The binder covers a patch of a DUF952 domain-containing protein from Streptomyces. This surface is built from short helices, strands and loops, and it mixes nonpolar side chains with charged ones. The binder is a 75-residue minibinder that meets it with helices 1 and 3.

Target sequence: MIFHVVPLDDWLLAPDRPYSPRVLAEDGFIPCTADEQHALAVADTRFRAAVGPVMALMIDEQRLDARVRWEPAPLIYGRVNRSAVAGMLEVRRDAEGRALALALWS

Starting binder: MSRREEIERLIKEAMELALIVYRAIREGKMGEEARRALEELERVIEEAEELAKEEPEFHDQIRQLIFLYRYLKKQ

Nothing here is measured: every structure and every effect on binding comes from a computer model. Each candidate carries mutations in the binder and is compared with the parent, the best design up to that point.

Would M15F, E16Y and L68I together hurt how the binder sticks to the target?

Prediction: Yes, badly. On helix 1, F15 lies against target P15 as methionine did, and Y16 removes a negative charge near target D16 but only grazes P15. On helix 3, I68 gives up target W105 for faint contact with L8 and L12. Lost packing may contribute, though no single mutation can be blamed.

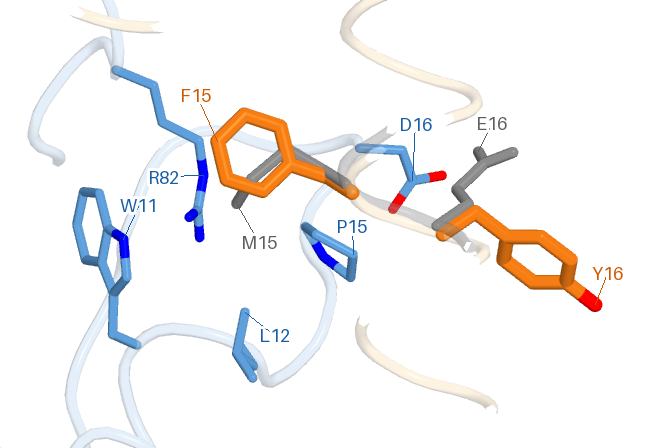
M15F and E16Y near target W11, L12, P15 and D16, with old side chains gray, new ones orange and target residues blue. Here and below, any dashes link polar atoms that lie close in one sampled model; the text goes by what most predictions agree on, which may be fewer bonds.

Is the candidate with E16R and Q64I a stronger or weaker binder than the parent?

Prediction: Stronger. R16 makes little contact, but it ends the like-charge pairing with target D16. On helix 3, the nonpolar I64 keeps glutamine's contacts with target G87 and M88 and adds V85. Binder M15 also reaches target W11. Either mutation could be helping, and both pass into the new parent.

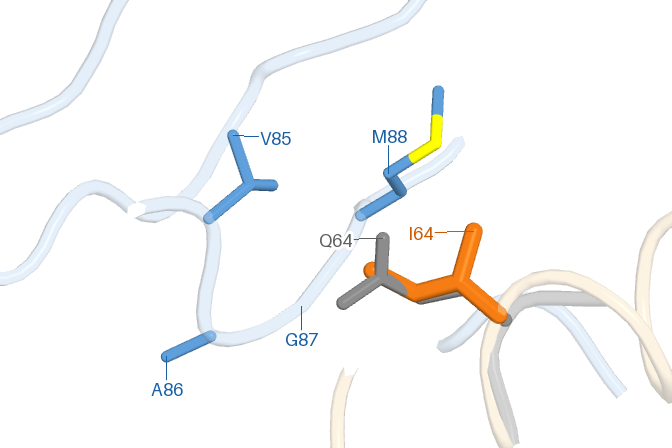
Q64I beside target V85, A86, G87 and M88.

Is the candidate with R16K, D60I and K74S worse at binding than the parent?

Prediction: Yes, much worse. K16 gains a salt bridge to target D16, while S74 loses lysine's light touch on target S106. On helix 3, I60 still meets target A86 but cannot replace the aspartate's salt bridge to R63. That loss may outweigh the new charge pair.

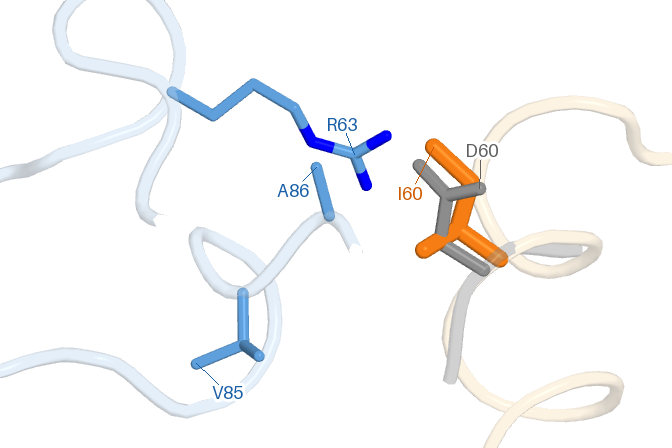
D60I beside target R63, V85 and A86.

Does the binder hold the target better with M15S, L19V and R26Y?

Prediction: No, worse. All three sit on helix 1. M15 rests on target W11, L12 and P15, whereas the short serine reaches only P15. V19 keeps leucine's partners. Y26 trades a salt bridge to target D9 and contact with V51 for contact with G52. Either position 15 or 26 could account for the decline.

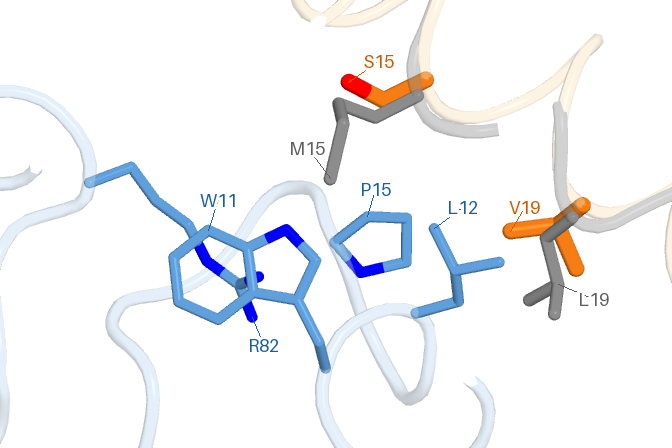
M15S and L19V near target W11, L12 and P15.

Would M15H alone weaken the binder's grip?

Prediction: Yes, it should. Histidine keeps target P15 but loses W11 and L12. In this parent, the flexible, nonpolar methionine seems better able to span all three.

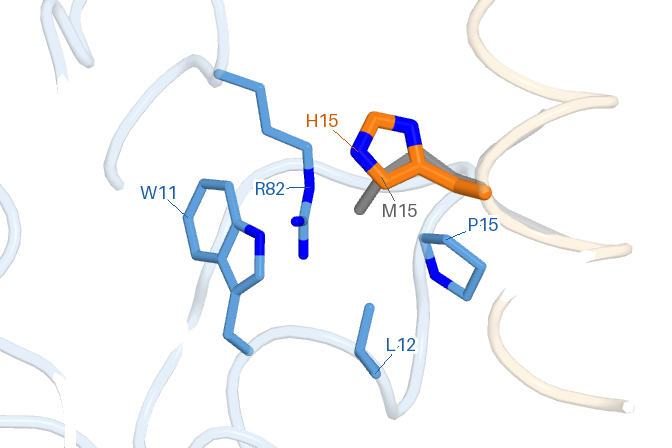
M15H near target W11, L12 and P15.

Do M15Q and R16L make a stronger or weaker binder?

Prediction: Weaker. L16 sits more firmly on target P15 than arginine does, but Q15 lets go of target W11 and L12. Glutamine is about as long as methionine, so its polarity may be the difficulty.

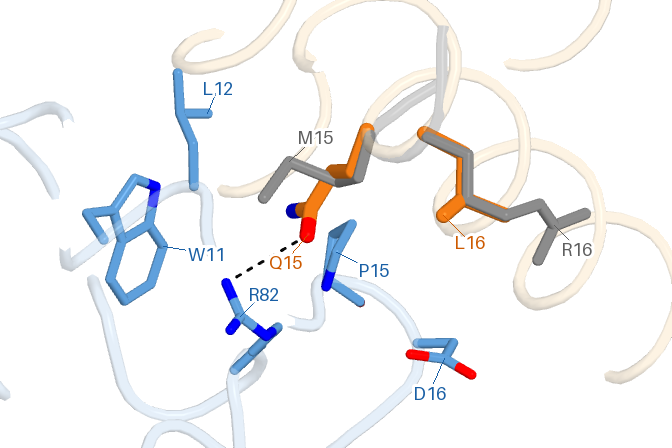
M15Q and R16L near target W11, L12, P15 and D16.

Is binding worse with R16E, R26H and D60E?

Prediction: Yes, far worse. The model cannot place this binder reliably, so there are no new contacts to read. Chemically, the mutations restore a negative charge near target D16, remove the arginine paired with target D9, and lengthen the acid paired with target R63. Their effects cannot be separated.

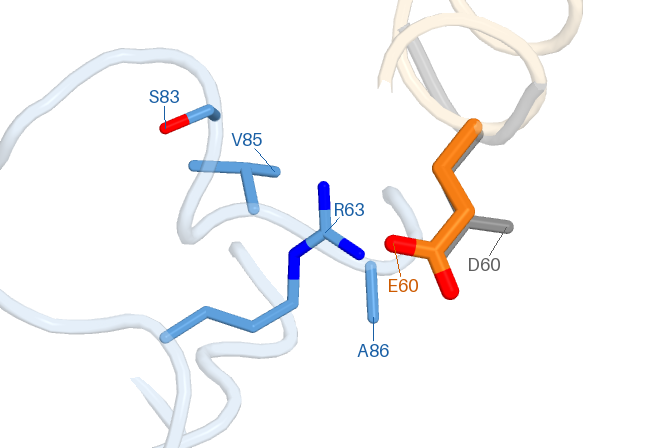
D60E with target R63, S83, V85 and A86.

Does the binder do better with K12A?

Prediction: No, worse. Lysine and alanine at this helix 1 position both touch target D16, so the contacts leave the result unexplained.

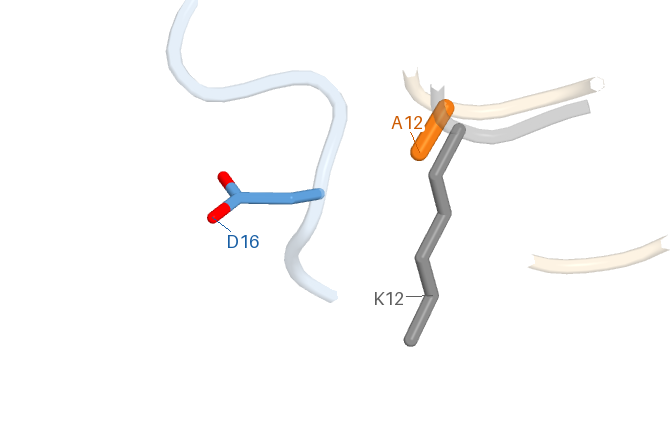
K12A beside target D16.

Would D60V hurt binding?

Prediction: Yes, severely. Valine keeps contact with target A86 but loses the salt bridge to R63, and binder I64 slips off target V85. A new backbone hydrogen bond between binder E57 and target R63 does not appear to compensate. As the only mutation, this points to the aspartate as an anchor.

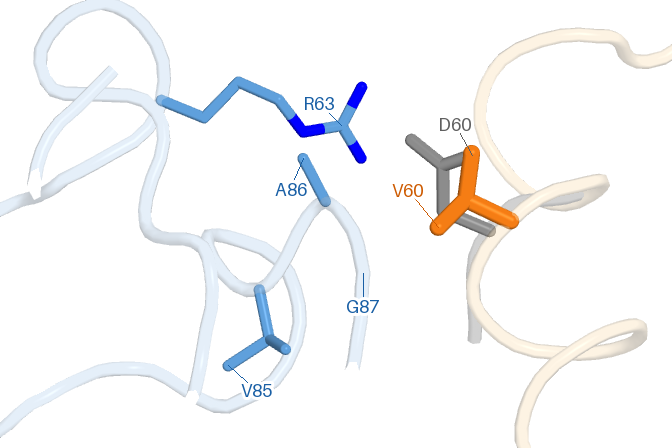
D60V beside target R63, V85, A86 and G87.

Is the candidate with M15Q and R23K stronger or weaker than the parent?

Prediction: Weaker. Q15 again meets target P15 without reaching W11 or L12. Further along helix 1, K23 loses only arginine's marginal contact with target L13, which makes position 15 the likelier cause.

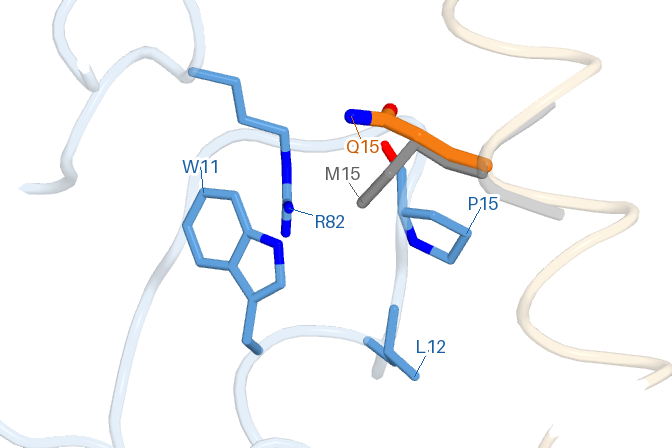
M15Q near target W11, L12 and P15.

Is the D60G candidate a poorer binder than the parent?

Prediction: Yes, much poorer. Glycine merely brushes target V85 and A86, and the salt bridge to R63 is gone, although the backbone hydrogen bond involving binder E57 reappears. Glycine can also loosen a helix, but the loss it shares with valine and isoleucine is the charge pair.

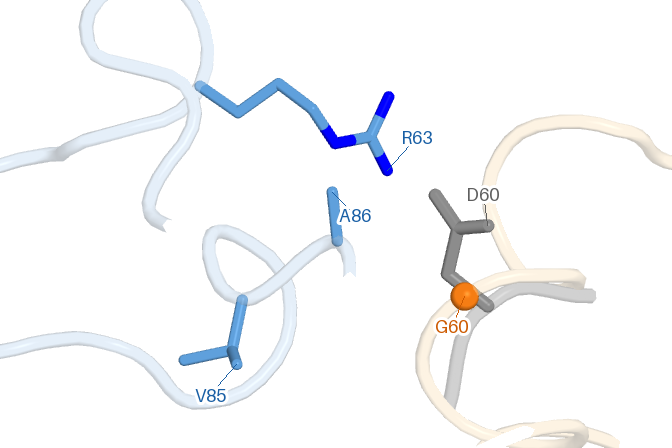
D60G beside target R63, V85 and A86.

Does the binder engage the target better with K12V, M15H and Y71F?

Prediction: Yes, better. V12 touches target P15 as well as D16, and H15 now lies against target W11 and hydrogen bonds to it. On helix 3, F71 lacks tyrosine's hydroxyl and adds target M55, E90 and S106 to its existing partners L8 and P53, with a backbone hydrogen bond to S106. Nearby, binder F67 gains target M88, L89 and E90.

Helix 3 seems to settle more fully onto the strands, but the credit belongs to the set. M15H, unfavorable alone, apparently depends on its neighbors or is offset by them. All three mutations are carried forward.

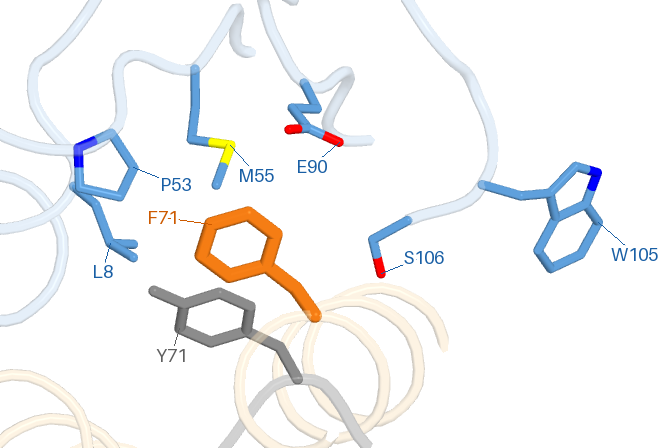
Y71F among target L8, P53, M55, E90, W105 and S106.

Would L68M hurt the binder's hold on the target?

Prediction: Yes, greatly. Leucine rests on target M88, while methionine meets L12 and W105 instead. Binder F67 loses target M55 and M88, and binder H15 loses its hydrogen bond. Both side chains are nonpolar, so leucine's branched shape may be what keeps this cluster seated.

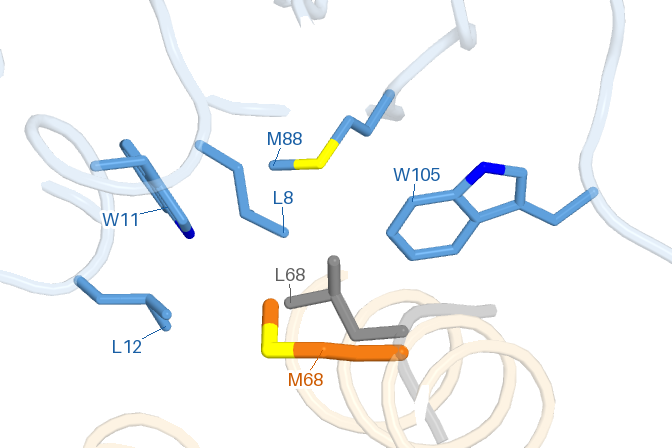
L68M among target L8, W11, L12, M88 and W105.

Is the F67L candidate stronger or weaker than the parent?

Prediction: Weaker. Phenylalanine spreads over target M55, M88, L89, E90, L104, W105 and S106, and leucine retains only W105. Binder I64 also loses target V85. The smaller side chain probably cannot cover the surface that the flat ring does.

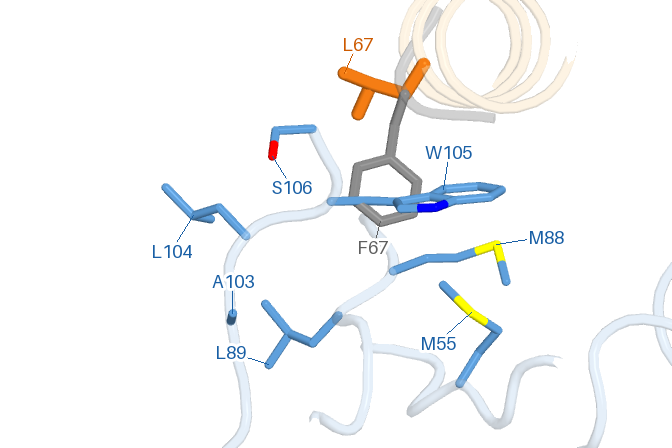
F67L among target M55, M88, L89, L104, W105 and S106.

Is binding worse with Y22N?

Prediction: No, it is better. On helix 1, asparagine keeps tyrosine's contacts with target L8, L12 and P53 but leaves D9. Binder R23 now forms a salt bridge with that aspartate, and binder L19 also rests against it. Binder H15 gains target L12 while losing its hydrogen bond to W11. Removing the bulky ring may give the neighbors access to target D9. This candidate becomes the parent.

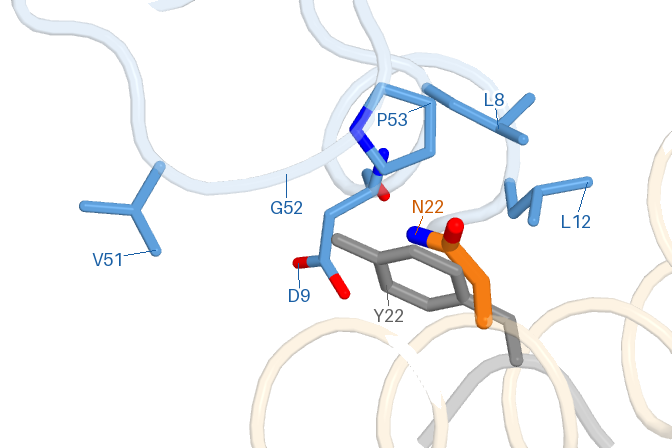
Y22N near target L8, D9, L12 and P53.

Does the binder bind better with N22F and Q61Y?

Prediction: No, far worse. F22 puts a ring back against target D9 and loses P53, while binder L19 loses target D9 and binder H15 and A18 lose target L12. On helix 3, Y61 replaces a glancing contact with hydrogen bonds to target W11 and R82. Crowding at position 22 would fit the tyrosine result, but Y61 may also pull the interface out of place.

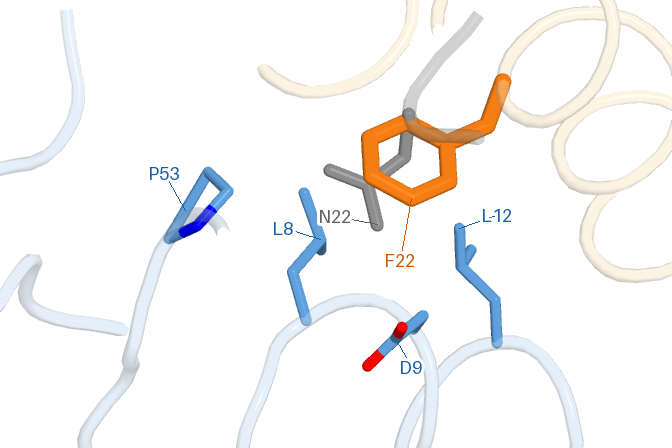
N22F near target L8, D9, L12 and P53.

The best design overall is the Y22N candidate, which carries K12V, M15H, E16R, Y22N, Q64I and Y71F. It is predicted to bind far better than the starting binder, and its interface is modelled with confidence.

Final binder: MSRREEIERLIVEAHRLALIVNRAIREGKMGEEARRALEELERVIEEAEELAKEEPEFHDQIRILIFLYRFLKKQ

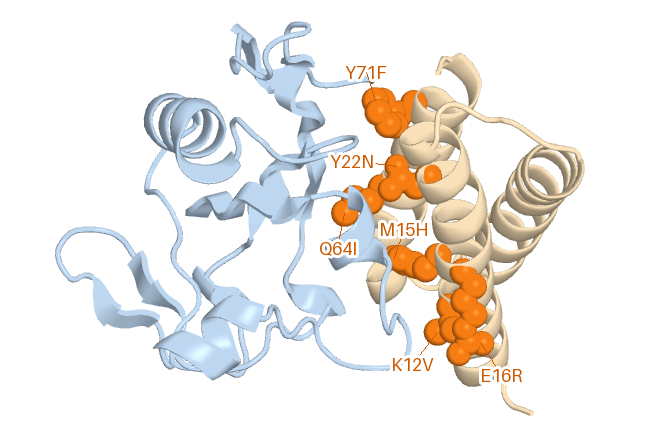
The final complex, with the target pale blue, the binder pale orange and side chains that differ from the start shown as orange spheres.

The predictions favor a nonpolar face on helix 3, anchored by a charge pair. Binder D60 pairs with target R63, and every candidate that replaces it fares far worse. Binder I64 covers target V85, G87 and M88. The ring of binder F67 spreads over the target's strands, L68 fits against target L8 and M88, and F71 meets target L8, P53 and M55. Shape appears to matter here, since even leucine at 67 or methionine at 68 weakens predicted binding.

On helix 1, the predictions favor arginines at 23 and 26 facing target D9, with the compact N22 beside them and L19 against target L12. Position 15 does best when it reaches beyond target P15 to W11 or L12, as methionine does and as histidine does alongside V12 and F71. The changes to avoid are losing the aspartate at 60, disturbing the fit at 67 and 68, and probably placing a bulky ring at 22 or an acid at 16, next to the target's own D16.